# Reading a Greasy Helix and Its Polar Loop: A Minibinder Tutorial

The target is a DUF3168 domain-containing protein from Stappiaceae. The site poses a mixed chemical problem. One side is a helix with a mostly hydrophobic face (Trp6, Tyr13, Ala14, Val17, Ala18), interrupted by the polar Gln9 and Gln10. Beside it runs a loop, Ala20 to Lys26, whose backbone offers hydrogen-bonding groups. A binder must cover the grease without leaving the polar groups unsatisfied.

Target sequence: MTSYVWPLQQAVYAALVAAALPHVVKIVDHRIERPKANDFPYVQIGEDGQSLQDDVSCADGSQEILNLHTWSRSRGQKQIKEIMGAIHGALHNTALTVSGLVSCHVFVESGRILDDPDGKTRHGVTTLRIYCREA

The 70-residue starting binder lays helix 1 and helix 3 over this site, with a short N-terminal loop leading in.

Starting binder: SGHFSSDLYRLAFRLLAERARQLDGKFRREFRDLENEFQKAKADDLERQEEILERILRLFNAWREYKARQ

Modelled complex:
Amino acid sequence: MTSYVWPLQQAVYAALVAAALPHVVKIVDHRIERPKANDFPYVQIGEDGQSLQDDVSCADGSQEILNLHTWSRSRGQKQIKEIMGAIHGALHNTALTVSGLVSCHVFVESGRILDDPDGKTRHGVTTLRIYCREA
Amino acid sequence: SGHFSSDLYRLAFRLLAERARQLDGKFRREFRDLENEFQKAKADDLERQEEILERILRLFNAWREYKARQ
Repeated sequence: MTSYVWPLQQAVYAALVAAALPHVVKIVDHRIERPKANDFPYVQIGEDGQSLQDDVSCADGSQEILNLHTWSRSRGQKQIKEIMGAIHGALHNTALTVSGLVSCHVFVESGRILDDPDGKTRHGVTTLRIYCREA
Repeated sequence: SGHFSSDLYRLAFRLLAERARQLDGKFRREFRDLENEFQKAKADDLERQEEILERILRLFNAWREYKARQ
């Protein structure tokens, strides 16, 4: 794990909170264990991110992949699609200020809604590609 | 696990406060009450700071529902 991954997650947290995303009541760095009804909908900043050393022509760039998980218990997909759309609007093609980085640019690479095996919980995944240049 | 730093919660609060300028009426007053609670929260009381941020997010949700019915 590179030294900036945790500060990067923290910057993503701040950006998501500041967006005041529709419906969302919590943003956390883990899946809520034994969640209660009023914990939904929430966004989890995933722990599955990985650092990539990006050998671009201009420097010591790297790429980070960071997944965001949206959990919803509203019937149908309207709520989760509205949240994911707002996440896209808040993060796509934006810059973050991250301790230890000269620059940090965020792109939403993909978004998908996964199957709902329990019949009551919708699960969306937003994949961020983040281009980082270290100081 | 489970909590970010107090500095990060304070940054998130300041960013939400900027957005809160769009709130009106009772929602603006409720935000001011939450702001007072946040300012009084001790720096090491991370659970309290996170709880107040959650209440602010719920306030924005309630405000949006109100505006949608206007």

Every structure and every verdict on binding below comes from computer prediction, not from experiment. Each candidate is compared with the working design, meaning the best one so far.

## The leucine seam and the N-terminal loop

Problem: Binder Leu16 (helix 1) packs on target Val17, and binder Leu57 (helix 3) packs on target Val25. Does L16I + L57I make the binder hold the target better?

Solution: No, binding is predicted to be much worse, so the working design stays. Ile16 keeps Val17, but Ile57 now leans on Val17 instead of Val25, and binder Arg58 loses its hydrogen bond to the backbone of target Asn38. Isoleucine is as greasy as leucine but branches differently, so shape is the likely issue; the pair can't be separated.

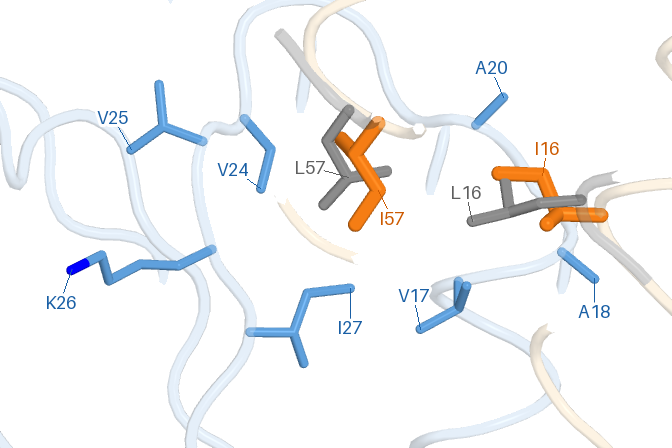
Close-up of L16I + L57I, with old side chains gray, new ones orange and target residues blue, including Val17, Ala20 and Val25. In every panel, a dashed line is a polar contact in that particular model; the description keeps to bonds found in a majority of the models.

Problem: Binder Phe4, in the N-terminal loop, packs on target Trp6, Tyr13 and Asp29. Does F4Y strengthen or weaken the complex?

Solution: It is predicted to strengthen it, and F4Y is carried forward. Tyr4 still packs on Trp6 and Tyr13, trades Asp29 for Gln10, and hydrogen-bonds to target Gln9. Plausibly, tyrosine keeps the aromatic ring while its hydroxyl gives a polar neighbor a partner.

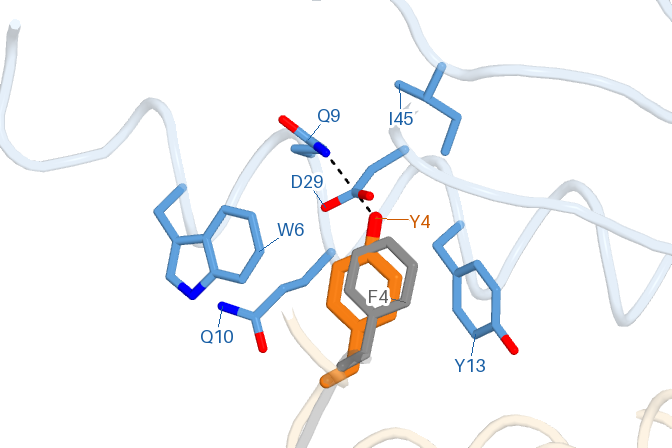
Close-up of F4Y beside target residues Trp6, Gln9, Gln10 and Tyr13.

Problem: Binder Ala12 (helix 1) packs on target Val17. Binder Arg64 (helix 3) hydrogen-bonds to the backbone of target Ala20 and packs on Pro22. Give a verdict on A12F + R64F: tighter, looser or the same?

Solution: Much looser, by prediction, and the working design is kept. The model no longer places either phenylalanine reliably, so there are no new contacts to read. One substitution adds bulk at a small residue and the other removes a charged, hydrogen-bonding side chain; either could be to blame.

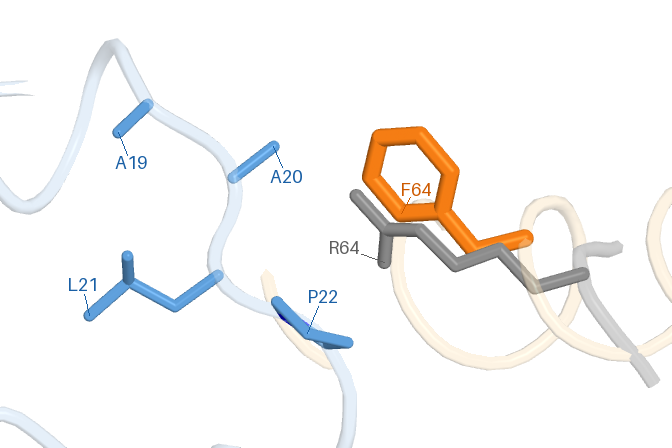
Close-up of R64F near target residues Ala19, Ala20, Leu21 and Pro22.

Problem: Binder Leu16 now packs on target Val17 and Ala18. Binder Asn61 (helix 3) packs on target His23 and hydrogen-bonds to the backbone of His23 and Val24. Could L16F + N61Q boost binding?

Solution: No, it likely reduces binding by a large margin, and the candidate is dropped. Again the computed pose is too uncertain to show what replaces the old contacts. Both new side chains are larger than the ones they replace, which may be the trouble, but the blame can't be divided.

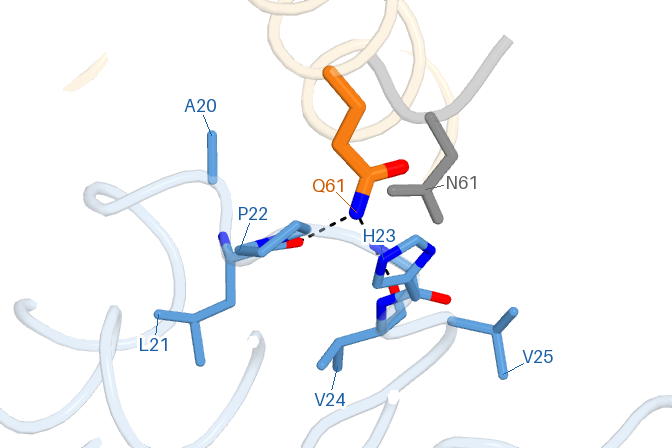
Close-up of N61Q near the target loop, including Pro22, His23 and Val24.

## Helix 3 across the target's loop

Problem: Binder Arg58 packs on target Val25 and hydrogen-bonds to the backbone of Asn38, while binder Phe60 packs on target Ala20. Does the R58Y + F60G candidate bind more tightly than the working design?

Solution: No, it is predicted to bind far less tightly, and the working design stands. Neither new residue has a trustworthy position in the model. Glycine has no side chain with which to cover Ala20, a likely cost, though the tyrosine may contribute too.

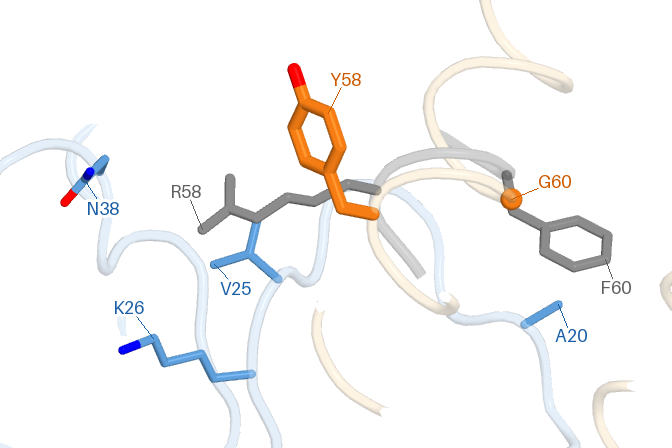
Close-up of R58Y + F60G with target residues Ala20, Val25, Lys26 and Asn38.

Problem: Take Arg58 alone, with the same contacts to target Val25 and Asn38. In the computational model, does R58K tighten or loosen the complex?

Solution: Neither; the modelled complex holds about as well as before, and the working design is unchanged. Lys58 still packs on Val25 but gives up the hydrogen bond to Asn38. The long side chain seems to matter more here than that one bond.

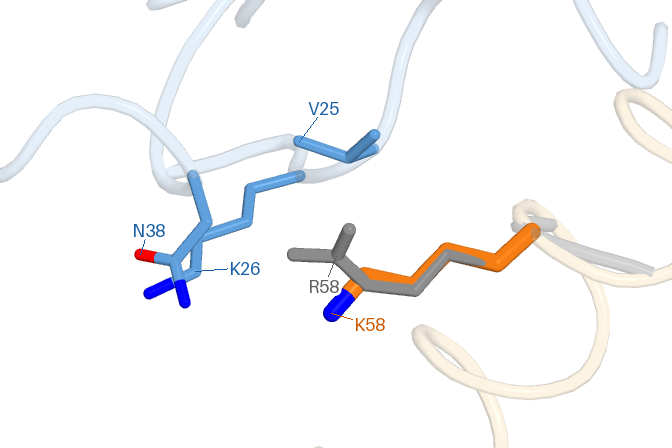
Close-up of R58K with target residues Val25, Lys26 and Asn38.

Problem: Binder Leu16 sits against target Val17 and Ala18. Does L16Y, on its own, help the binder grip the target?

Solution: No, binding is predicted to get worse, so leucine stays. Tyr16 keeps Val17 but loses Ala18. Its neighbors shift as well: binder Leu15 moves from Ala18 to Val17, and binder Arg19 loses both its hydrogen bond to the backbone of Ala18 and its packing on Ala19. A bulkier, partly polar ring probably suits this greasy spot poorly.

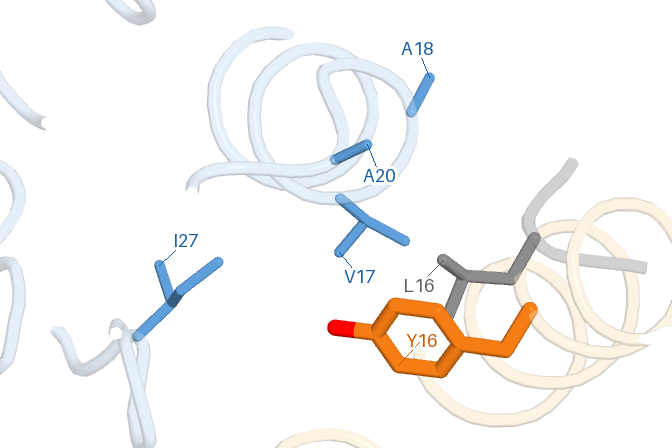
Close-up of L16Y with target residues Val17, Ala18, Ala20 and Ile27.

Problem: Binder Tyr4 packs on target Trp6, Gln10 and Tyr13 and hydrogen-bonds to Gln9; binder Phe60 covers target Ala20. Does Y4L + F60I strengthen or weaken the complex?

Solution: It weakens it greatly, according to the prediction, and is not adopted. Leu4 keeps only Tyr13, and Ile60 just grazes Ala20. Binder Arg64 also loses Pro22, while Arg19 gains Ala20. Two aromatic rings are lost at once, which likely costs contact surface, but the shares are unknown.

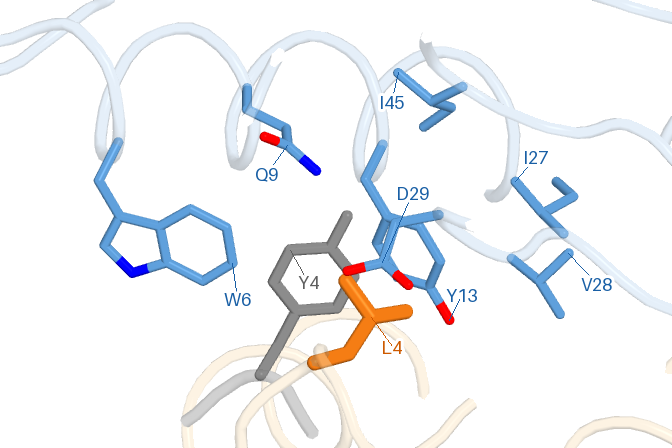
Close-up of Y4L with target residues including Trp6, Gln9, Tyr13 and Asp29.

Problem: Binder Arg64 hydrogen-bonds to the backbone of target Ala20 and packs on Pro22. Give a verdict on R64A alone: tighter, looser or the same?

Solution: Far looser, the model predicts, and Arg64 remains. Ala64 has no lasting contact with the target. Binder Arg19 picks up Ala20 but loses Ala19 and its hydrogen bond to the backbone of Ala18. Alanine is too short and nonpolar to replace what arginine does, and here no second substitution clouds the reading.

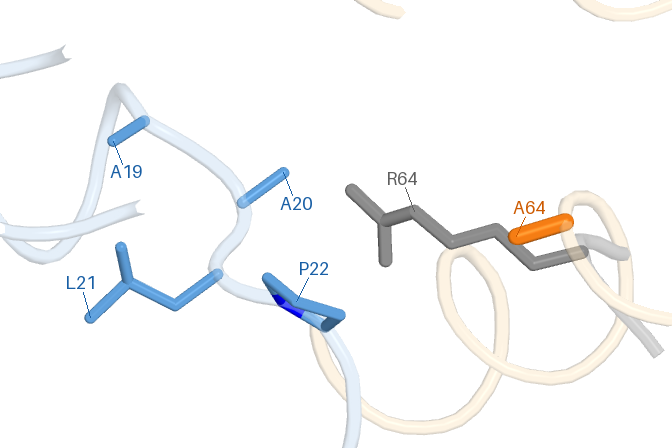
Close-up of R64A with target residues Ala19, Ala20, Leu21 and Pro22.

## The chain start, the outward faces and helix 1

Problem: Binder Gly2, near the start of the chain, only brushes target Asp29. Could G2N boost binding?

Solution: No, binding likely stays level, and the working design is retained. Asn2 brushes Asp29 just as lightly. A polar side chain that finds no firm partner would be expected to change little.

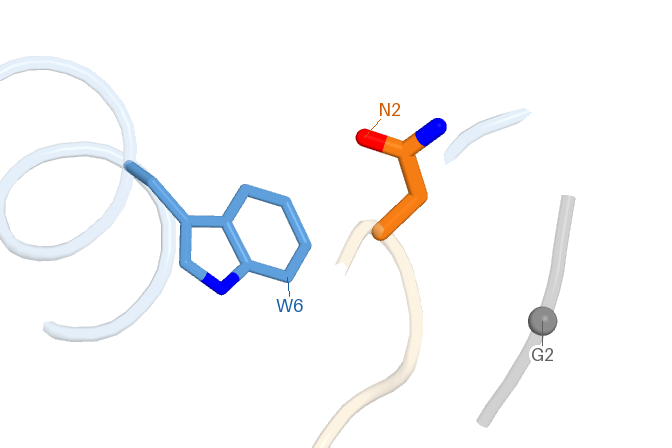
Close-up of G2N, with the old binder laid onto the new pose and target residue Trp6 drawn.

Problem: Binder Glu18 (helix 1) and Lys40 (helix 2) make no steady contact with the target. Does the E18K + K40R candidate bind more tightly than the working design?

Solution: No, it is predicted to bind about as tightly, so nothing is carried forward. Lys18 and Arg40 make no steady contact either. One substitution reverses a charge and the other preserves it, but both probably sit too far from the target to count.

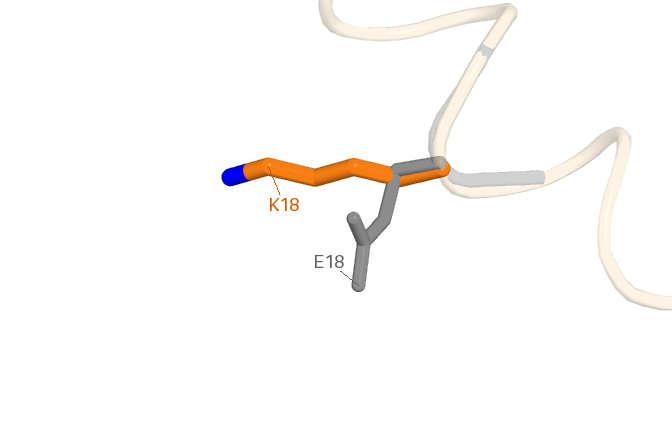
Close-up of E18K, where no target residue is close enough to be drawn.

Problem: Binder Leu8 (helix 1) packs on target Gln10 and Tyr13. Binder Arg58 packs on Val25 and bonds to the backbone of Asn38. In the model, does L8I + R58M tighten or loosen the complex?

Solution: Neither; the computed binding is about unchanged, and the working design stays. Ile8 keeps both contacts, and Met58 keeps Val25 but not the hydrogen bond. Binder Ser5 gains hydrogen bonds to target Gln10 through its backbone and its side chain, and Ala12 gains Ala14. Both replacements remain sizeable and able to pack, which may be why little changes.

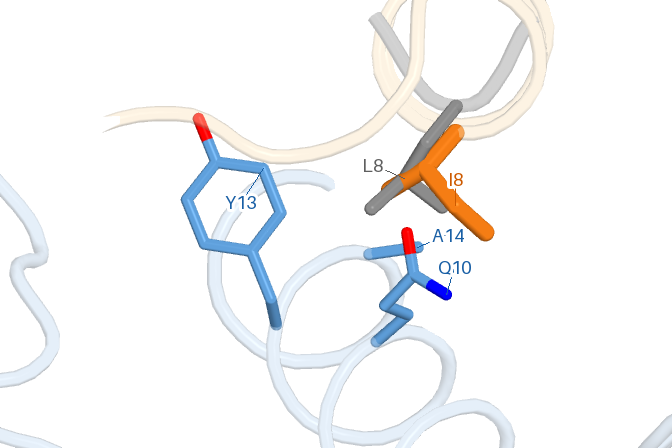
Close-up of L8I with target residues Gln10, Tyr13 and Ala14.

Problem: Binder Leu57 now lightly touches target Val17, Ala20, Val24, Val25 and Lys26. Does L57Y make the binder hold on better?

Solution: No, binding is predicted to be much worse, and leucine is kept. Yet Tyr57 packs on Val17 and Val25, and binder Glu54 gains a salt bridge with target Lys26. The contacts alone don't explain the loss; a large ring may simply be a poor fit in a crowded spot.

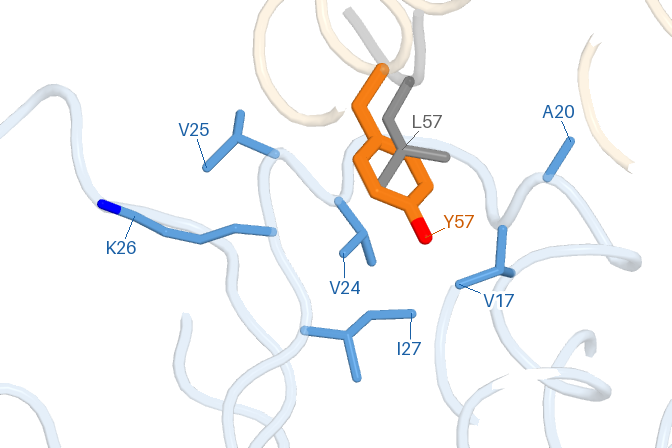
Close-up of L57Y with target residues including Val17, Ala20, Val24 and Val25.

Problem: Binder Leu16 packs on target Val17 and Ala18, while binder Leu53 (helix 3) only skims target Tyr13. Does L16F + L53K strengthen or weaken the complex?

Solution: It is predicted to weaken it severely, and the candidate is set aside. The model gives no dependable placement for either new residue. Phenylalanine's bulk at position 16 is a reasonable suspect, but the new charge at 53 could also contribute.

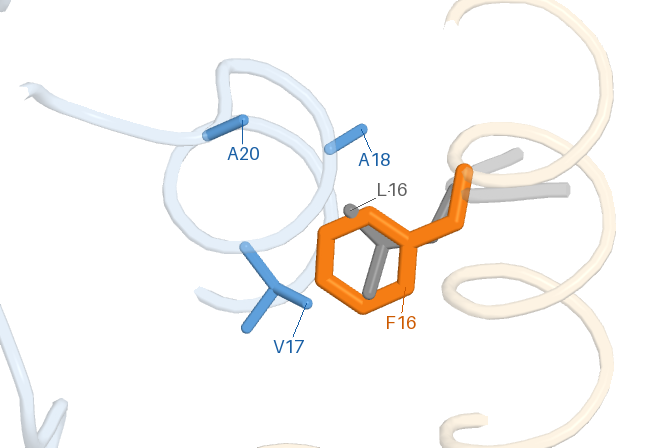
Close-up of L16F with target residues Val17, Ala18 and Ala20.

## The N-terminal turn beside Gln9 and Gln10

Problem: Binder His3, in the loop, has no steady target contact. Binder Leu8 packs on target Gln10 and Tyr13. Give a verdict on H3Y + L8T: tighter, looser or the same?

Solution: Tighter, by prediction, and both substitutions join the working design. Tyr3 lightly touches Trp6. Thr8 keeps Gln10 and Tyr13 and adds a hydrogen bond to Gln10. Ser5 gains its two hydrogen bonds to Gln10, and Ala12 reaches Ala14. Threonine's hydroxyl plausibly suits polar Gln10, but Tyr3 may share the credit.

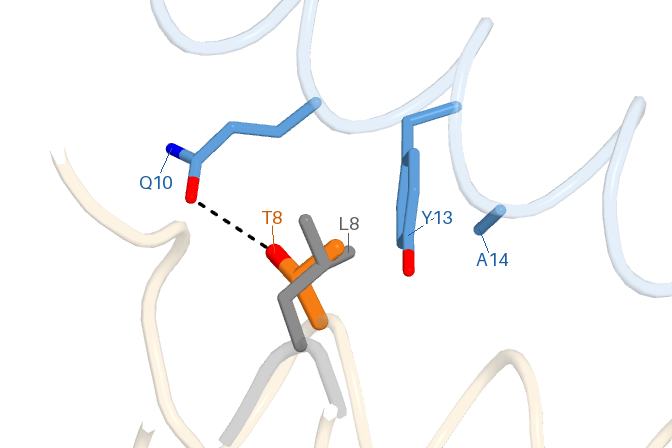
Close-up of L8T with target residues Gln10, Tyr13 and Ala14.

Problem: Binder Tyr4 packs on target Trp6, Gln9, Gln10 and Tyr13 and hydrogen-bonds to Gln9. Binder Thr8 packs on Gln10 and Tyr13 and hydrogen-bonds to Gln10. Could Y4F + T8A boost binding?

Solution: No, binding likely stays level, and the working design is unchanged. Phe4 packs on Gln10, Tyr13, Val28, Asp29 and Ile45, while Ala8 keeps only Gln10. Binder Arg19 loses Ala20 and Arg64 loses Pro22. The ring's new greasy contacts may offset the lost hydrogen bonds.

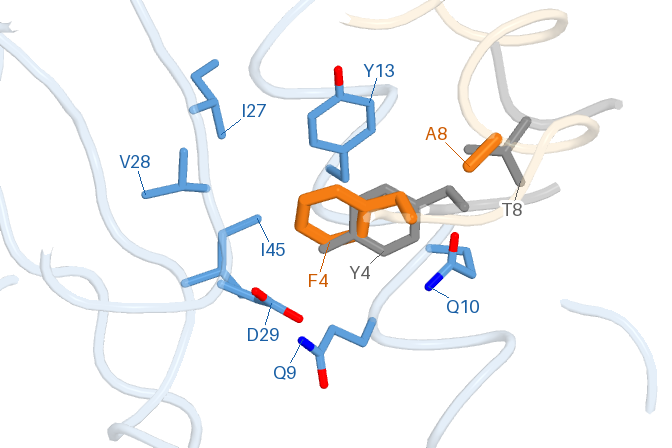
Close-up of Y4F + T8A with target residues including Gln9, Gln10, Tyr13, Val28 and Ile45.

Problem: Binder Tyr4 has the same contacts as before. Binder Arg19 hydrogen-bonds to the backbone of target Ala18 and packs on Ala19 and Ala20. Does the Y4G + R19Q candidate bind more tightly than the working design?

Solution: No, it is predicted to bind less tightly, and it is rejected. Gly4 makes no steady contact and Gln19 only grazes Ala18. Tyr3 moves onto Trp6, Gln9 and Gln10, but Ser5 loses its hydrogen bonds to Gln10. Losing a ring and a long charged side chain together probably outweighs Tyr3's gains.

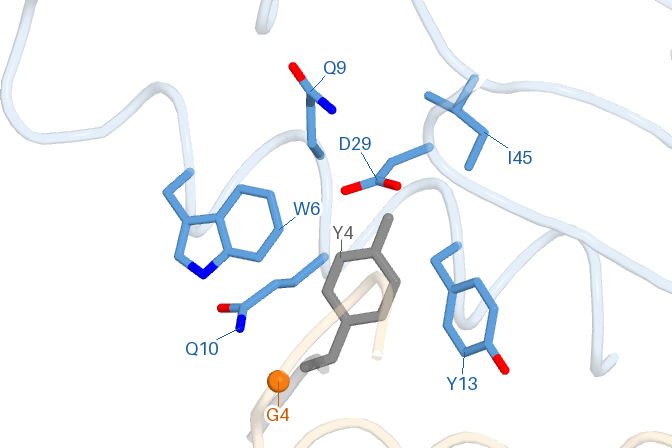
Close-up of Y4G with target residues including Trp6, Gln9, Gln10 and Tyr13.

## What this target wants from a binder

The best design overall is the one carrying H3Y + F4Y + L8T, predicted to bind better than the start.

Final binder: SGYYSSDTYRLAFRLLAERARQLDGKFRREFRDLENEFQKAKADDLERQEEILERILRLFNAWREYKARQ

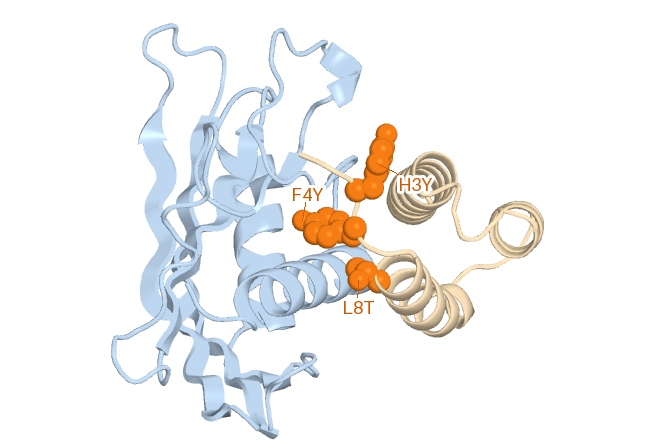
The whole final complex, target pale blue and binder pale orange, with side chains that differ from the start as orange spheres.

The predictions favor leucine at binder positions 16 and 57, against the target's valines and alanines. Tyrosine alone hurts at either position, and isoleucine at both together hurts badly. Phenylalanine at 16 fared badly too, though only alongside other substitutions.

Arg64 is the clearest polar anchor: cutting it to alanine is very costly by itself. Asn61 and Arg19 also bond to the target's backbone and look worth keeping, but they were changed only in company. Position 58 is more forgiving, accepting lysine, and methionine in a pair, but tyrosine there came with a large loss.

Position 4 favors an aromatic ring. Tyrosine helped at first, yet phenylalanine was tolerated later alongside T8A, so the hydroxyl's value is uncertain. Position 8 tolerates several side chains, with threonine part of the best combination. Phe60 is best left aromatic, a tentative lesson since its replacements were never tested alone.

Above all, the predictions advise against swelling the packed leucine positions or stripping Arg64, and they expect little from substitutions that never reach the target.